# Refining a minibinder against a Streptomyces monooxygenase

The target was an antibiotic biosynthesis monooxygenase from Streptomyces, possibly a single domain of the full protein. Its site spanned helices, strands and loops, mixing nonpolar side chains with charged ones.

Target sequence: MECRPAGVRHDGPPPHACDLRRPRRPRQGSDPHMSIEITVVFDVVPDRMDSVTAAFQELCDATREEEGALRFDAFRSEEHRDVVVLVEDWADQEAIDLHMKEPYVADFLARTEGAFVRPPYVHRLRALGA

Starting binder, 65 residues in three helices: SAEEIFEAMARSPGGSVFMFPFAYYYAARKEENGGEIDEEDLREIILRAARPFRRFLERLRRRQQ

Folding the sequences together gives this model.
Amino acid sequence: MECRPAGVRHDGPPPHACDLRRPRRPRQGSDPHMSIEITVVFDVVPDRMDSVTAAFQELCDATREEEGALRFDAFRSEEHRDVVVLVEDWADQEAIDLHMKEPYVADFLARTEGAFVRPPYVHRLRALGA
Amino acid sequence: SAEEIFEAMARSPGGSVFMFPFAYYYAARKEENGGEIDEEDLREIILRAARPFRRFLERLRRRQQ
């Protein structure tokens, strides 16, 4: 019979095996609200970049006025000239939900109908090591 | 099935308008669930994404008048 130093293995009950909690959120801070960082990659149909640029400019200008939008910036890739990357930072999920209901978001989507070769690729980000 | 509903929405007129909010809500649910999206999740994502799509259709009708 092995009598091992218990070491630091704590004998209290572990969380129940069926208690599968959601993963820890990547932007954990000391505040009750954790921000949500997102990048979105858009592949623009050739010859549509000028109109897409104008649509993004209006979307970004309007979105930055939202209280919950901490960052909302569109960038064009220098190496892949038909790629736009949108960098976003939101106060919480409710901020994103409210944004999706805004009429200028629907206007952006209507103006850019057919301008993208595929659906956007959305990365919801977590800090490395979180 | 939720996959059949998704395909029908994506192929309808203005389907790209449905697909954009869908991508955001899909990513959000995937983070919440630790990577897995089941049938009920997909159904809920479709419903949330459909709200902006309805508003898009309403705006198109107003613009054509």

Every structure and every change in binding described here was predicted by computation, not measured. Each round mutated the current lead, meaning the best design so far, and was compared with it.

## Round 1: A23R

A23, in the binder's second helix, grazed target P120 and V122. With arginine there, the design was less likely to bind, by the model, and was dropped. No reliable pose emerged. A long, charged side chain probably suited this close, nonpolar spot poorly.

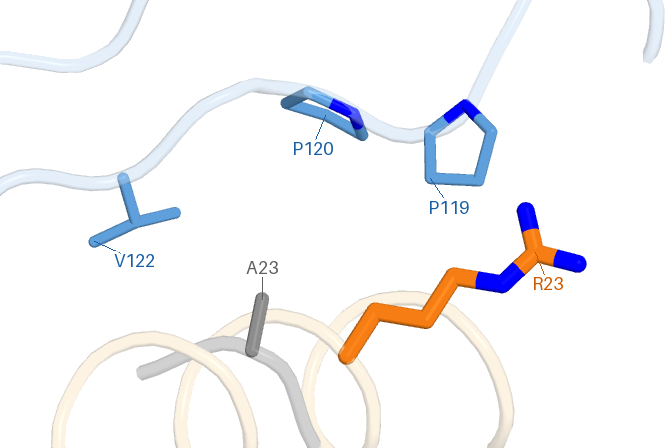
A23R beside target P119, P120 and V122, with the old side chain gray, the new one orange and target residues blue. The close-ups each come from a single predicted structure, whose polar contacts are dashed; the discussion ignores those that don't recur across predictions.

## Round 2: Y25V

Y25, on the same helix, rested against target M100. Predicted affinity decreased with valine, so tyrosine stayed. The model could not place the variant with confidence, but valine may have been too short to reach the methionine.

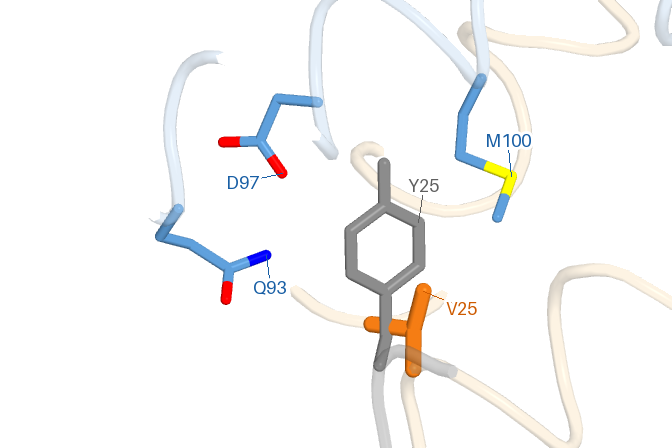
Y25V laid onto the earlier pose, near target Q93, D97 and M100.

## Round 3: E32Y, F56Y and R63T

F56, in the binder's third helix, touched target A110, while E32 in the second helix and R63 in the third made no steady contact. The triple mutant was predicted to bind more weakly and was set aside. Its pose was uncertain, and no single mutation could be blamed.

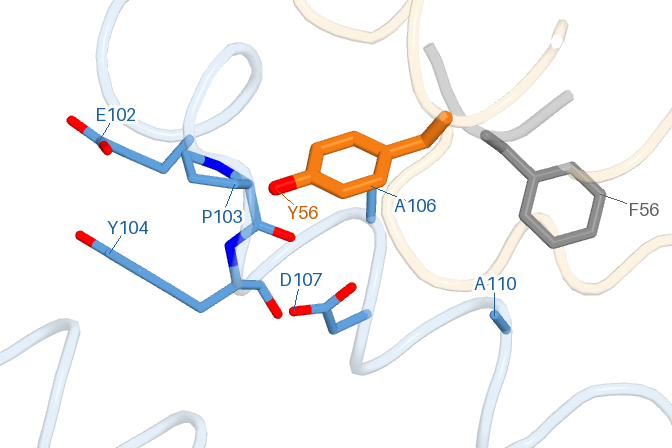
F56Y laid onto the earlier pose, near target P103, A106, D107 and A110.

## Round 4: G14H

G14, in the loop before the binder's second helix, only brushed target E113. Predicted affinity increased, and this variant became the current lead.

H14 lay against E113 and hydrogen-bonded to it. Binder V17 also reached E113, F56 met target L109, and R59 met target A106. The gain plausibly came from offering an acidic group a hydrogen-bond donor where glycine had no side chain.

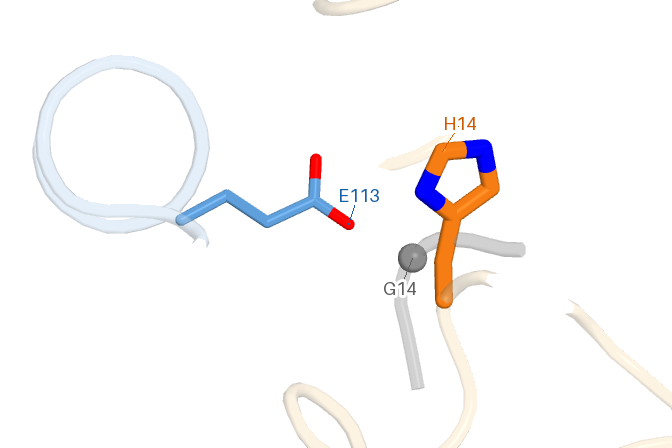
G14H beside target E113.

## Round 5: D41E

D41, in the binder's third helix, had no lasting contact with the target. Predicted affinity was far lower with glutamate, and the mutation was discarded. No dependable pose was found, and the contacts did not explain so large a loss.

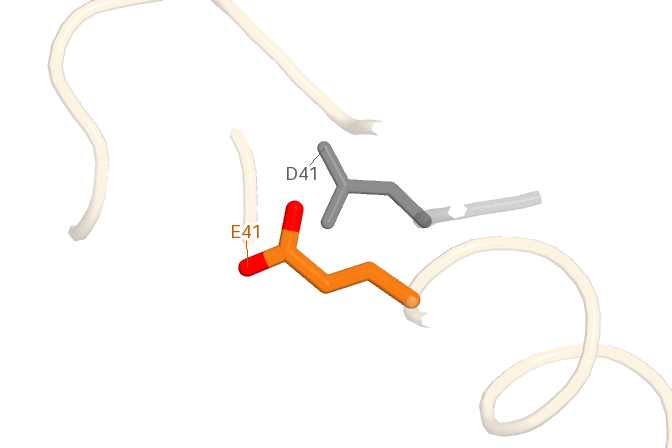
D41E laid onto the earlier pose, with no target residue close enough to draw.

## Round 6: F20T

F20, in the binder's second helix, nestled among target F42, L109, F116 and P120. The threonine variant was much less likely to bind, by the model, so F20 remained. The complex could not be confidently modelled. A small, polar side chain presumably left this hydrophobic patch unfilled.

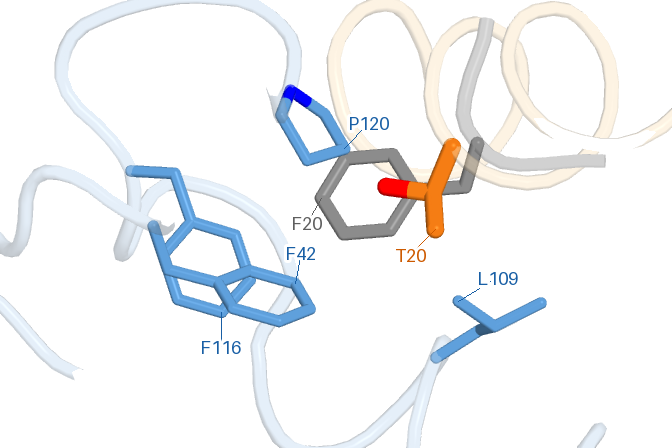
F20T with target F42, L109, F116 and P120.

## Round 7: A23V

In the current lead, binder A23 sat against target V122. Valine lowered predicted affinity, and alanine was kept.

V23 touched both P120 and V122, but binder R59 lost its contact with target A106. Together with round 1, this suggested that extra bulk here, even nonpolar bulk, disturbed the fit elsewhere.

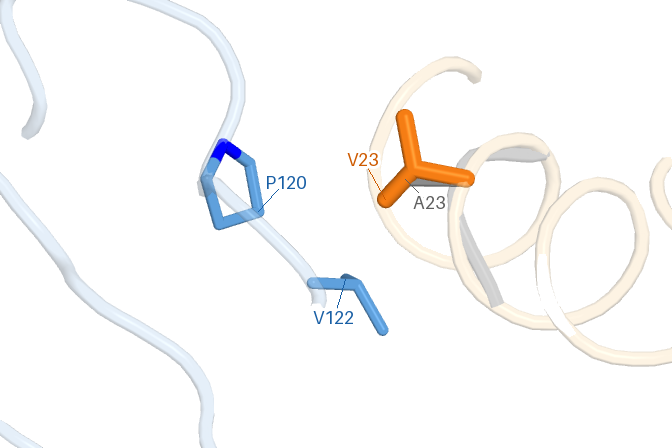
A23V against target P120 and V122.

## Round 8: A27P

A27, one helical turn further along the binder, also leaned on target V122. With proline, the design was predicted to bind far more weakly and went no further. It had no trustworthy pose. Proline lacks a backbone NH and may have distorted the main binding helix.

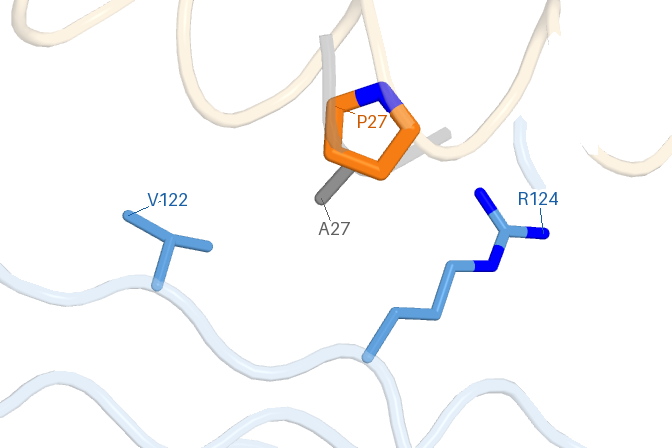
A27P near target V122 and R124.

## Round 9: E31K

E31, late in the binder's second helix, lay against target R124 and formed salt bridges with R124 and R126. Predicted affinity decreased sharply, so the current lead stood. The model settled on no pose, but lysine would have replaced attraction to both arginines with repulsion.

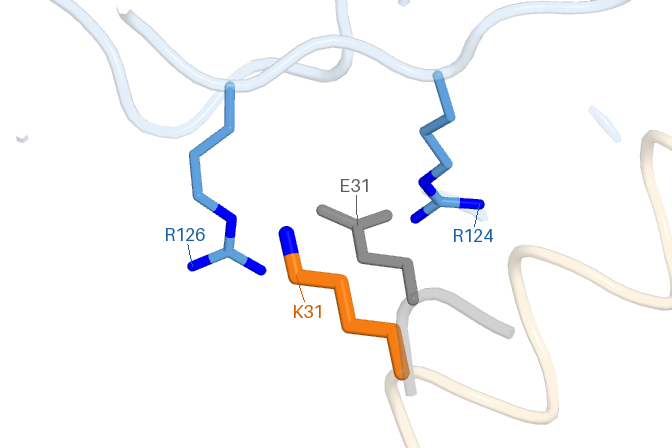
E31K near target R124 and R126.

## Round 10: A27Y

This round put tyrosine at binder A27, the neighbor of target V122. Predicted affinity was much lower, and the variant was rejected. Again no pose was reliable. The ring probably lacked room, and both substitutions here pointed toward a small, helix-friendly residue.

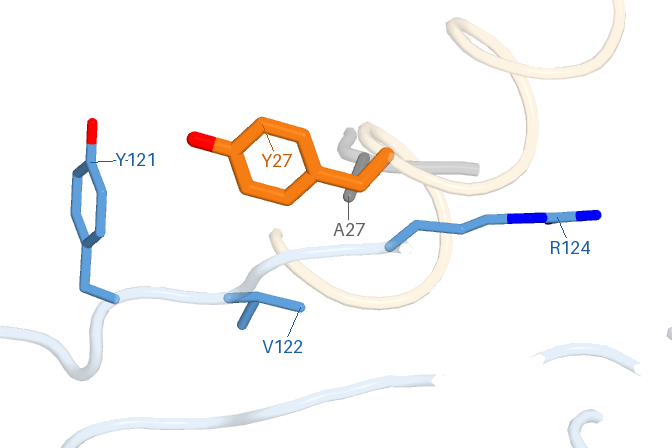
A27Y near target Y121, V122 and R124.

## Round 11: E31D, I46V and R59Y

Binder E31 bridged target R124 and R126. In the third helix, I46 made no steady contact, while R59 touched target A106 and formed a salt bridge with D107. The combination was far less likely to bind, by the model, and was not kept.

No convincing pose emerged. The shorter aspartate may have struggled to reach the arginines, but the three effects could not be separated.

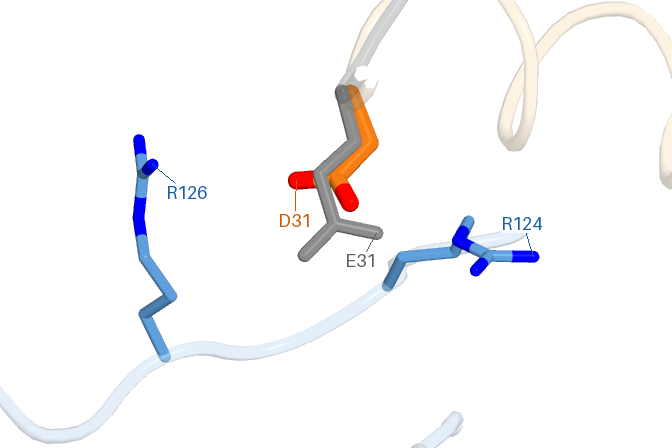
E31D near target R124 and R126.

## Round 12: E3R, R51D and P52F

E3, in the binder's first helix, had no steady target contact. In the third helix, R51 sat near the like-charged target K101, and P52 touched target M100. Predicted affinity was higher, and all three mutations entered the current lead.

F52 spread across target M100, V105 and L109, while R3 and D51 made no lasting contact. Binder F20 gained M100 but lost F116 and P120, V17 lost E113, and R59 gained P103. Broader hydrophobic contact, relief of repulsion and removal of a helical proline could each have helped, though none was tested alone.

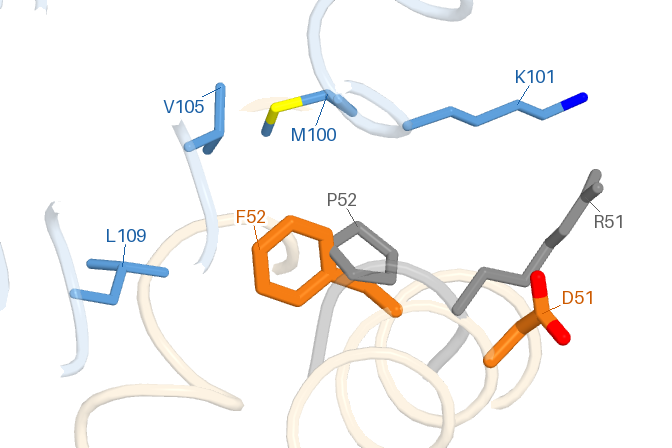
P52F and R51D with target M100, K101, V105 and L109.

## Round 13: R59Y

Binder R59 now touched target P103, hydrogen-bonded to its backbone and formed a salt bridge with D107. The tyrosine variant was predicted to bind more tightly and became the current lead.

Y59 lay over A106 and D107 and hydrogen-bonded to D107. Its ring probably covered the helix surface well while keeping a polar link. The same mutation had been part of round 11, whose loss may therefore have reflected its companions or the earlier background.

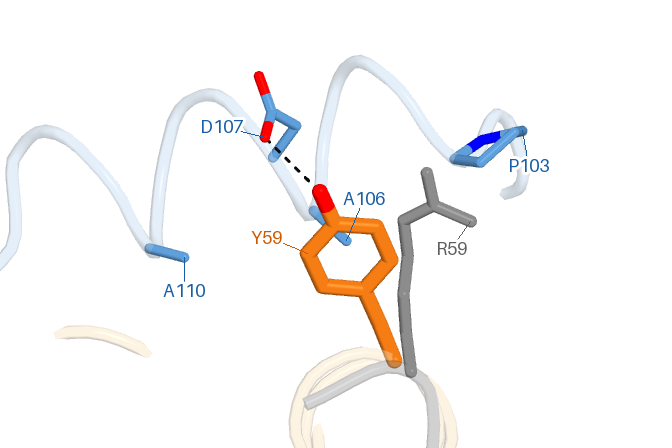
R59Y with target P103, A106, D107 and A110.

## Round 14: M19F, Y24H and R63E

In the binder's second helix, M19 touched target P119, while Y24 contacted I38, V40, E88, M100 and V122, with a hydrogen bond to E88. R63 skimmed target D107 and A110. Predicted affinity decreased steeply, and the set was dropped.

F19 still met P119, but H24 retained only M100 and V122, and E63 made no steady contact. Binder E31 also lost its salt bridge to target R126. Histidine's shorter reach was a plausible cause, though not an isolated one.

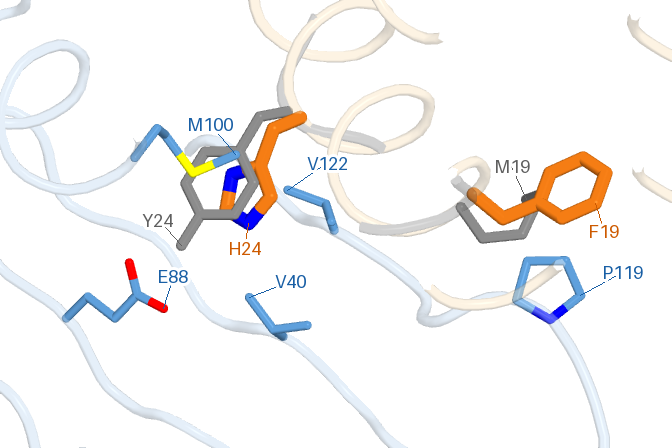
Y24H and M19F, with the old binder laid onto the new pose, near target V40, E88, M100, P119 and V122.

## Round 15: E31R

Binder E31 still paired with target R124 and R126. With arginine, predicted affinity was lower, so glutamate stayed.

R31 lay against both arginines, and binder Y59 picked up target P103, but like charges now stood where the salt bridges had been. As with lysine, repulsion was the likely problem, perhaps softened here by the ability of arginines to stack.

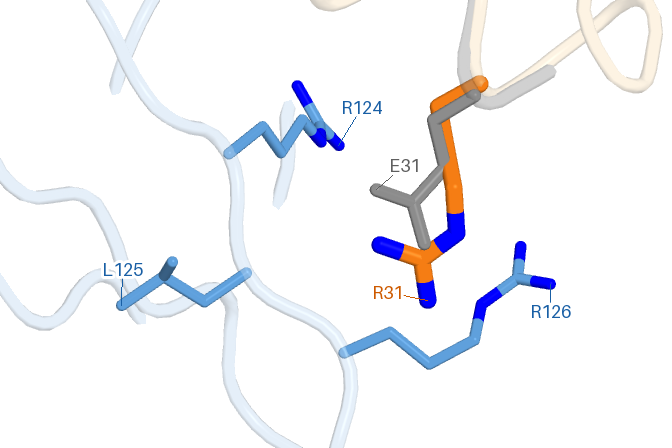
E31R beside target R124, L125 and R126.

## Round 16: P21F

P21, in the binder's second helix, made only glancing contact with target M100. Phenylalanine increased predicted affinity, and the variant took over as the current lead.

F21 pressed against target M100 and L109. Binder Y25 gained a hydrogen bond to D97 and A27 met V122 as A23 let go of it, while F52 traded V105 and L109 for K101. The ring probably filled hydrophobic space, and removing proline may have steadied the helix.

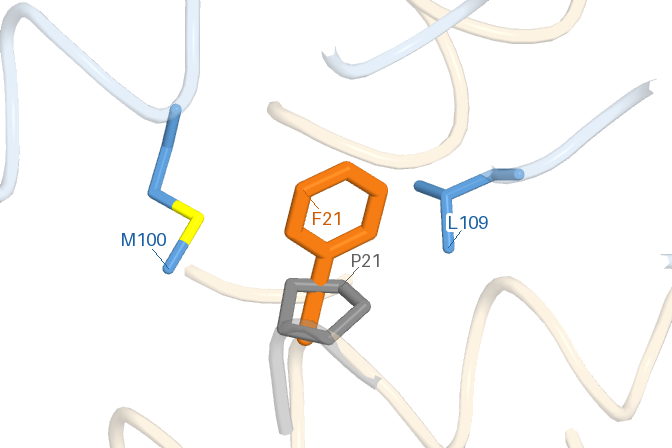
P21F against target M100 and L109.

## Round 17: R55P

R55, in the binder's third helix, lay alongside target K101. Predicted affinity was essentially unchanged with proline, and the current lead was retained.

P55 made no steady contact, while binder F52 gained target D97. Either the arginine contributed little or the new contact offset its loss.

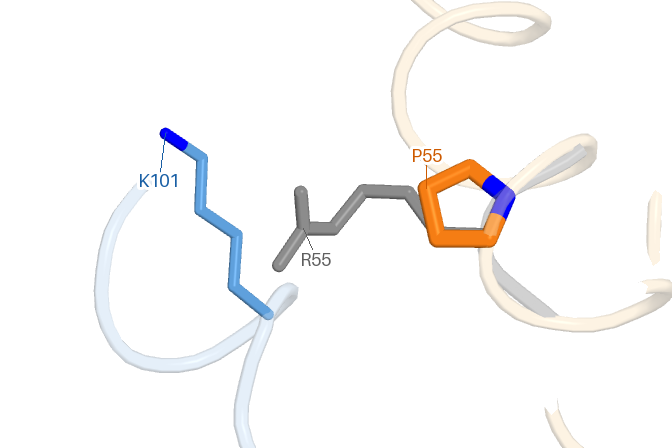
R55P near target K101.

## Round 18: Y24E

Binder Y24 touched target V40, M100 and V122 and hydrogen-bonded to E88. The glutamate variant was predicted to bind more weakly and was not adopted.

E24 kept M100 and V122 but lost V40 and brought a negative charge near E88, while binder Y59 gained target P103. Like histidine earlier, glutamate apparently could not reproduce tyrosine's combination of a broad ring and a far-reaching hydroxyl.

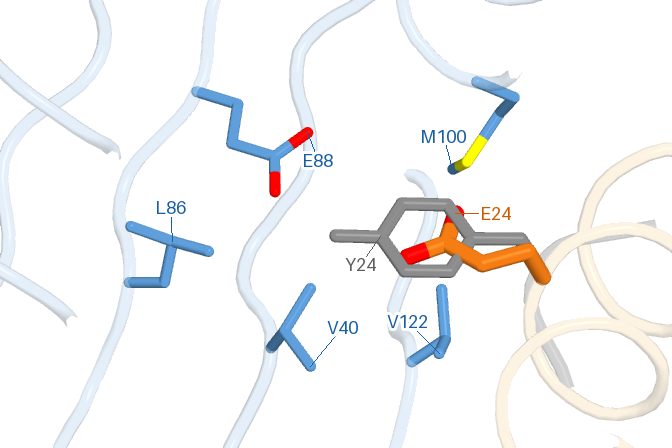
Y24E with target V40, L86, E88, M100 and V122.

## What this target wanted from a binder

The best design came from round 16 and carried E3R, G14H, P21F, R51D, P52F and R59Y. It was predicted to bind far more tightly than the starting design, with a confidently modelled interface.

Final sequence: SAREIFEAMARSPHGSVFMFFFAYYYAARKEENGGEIDEEDLREIILRAADFFRRFLEYLRRRQQ

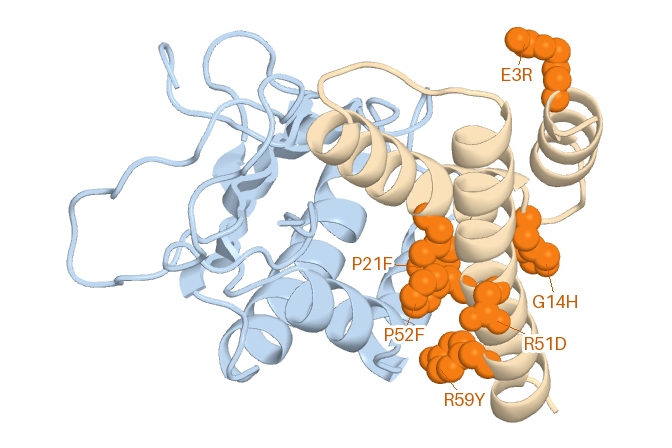
The final complex, with the target pale blue, the binder pale orange and side chains that differ from the start as orange spheres.

The predictions favored an aromatic core around target M100 and L109. Binder F20 and F21 touched both, with F20 also reaching F42, while Y24 and Y25 added contact with M100. F52 and F56 flanked this core, although neither was tested alone.

They also favored polar partners for the target's charges: binder H14 for E113, Y24 for E88, Y25 for D97, Y59 for D107, and the acidic E31 for R124 and R126. Facing target V122, alanine was preferred at binder positions 23 and 27.

The changes they disfavored were shrinking the aromatics at binder positions 20, 24 and 25, adding bulk at 23 or 27, placing proline at 27, and putting positive charge at 31 or negative charge at 24. Even away from the interface, the conservative D41E was predicted to be costly.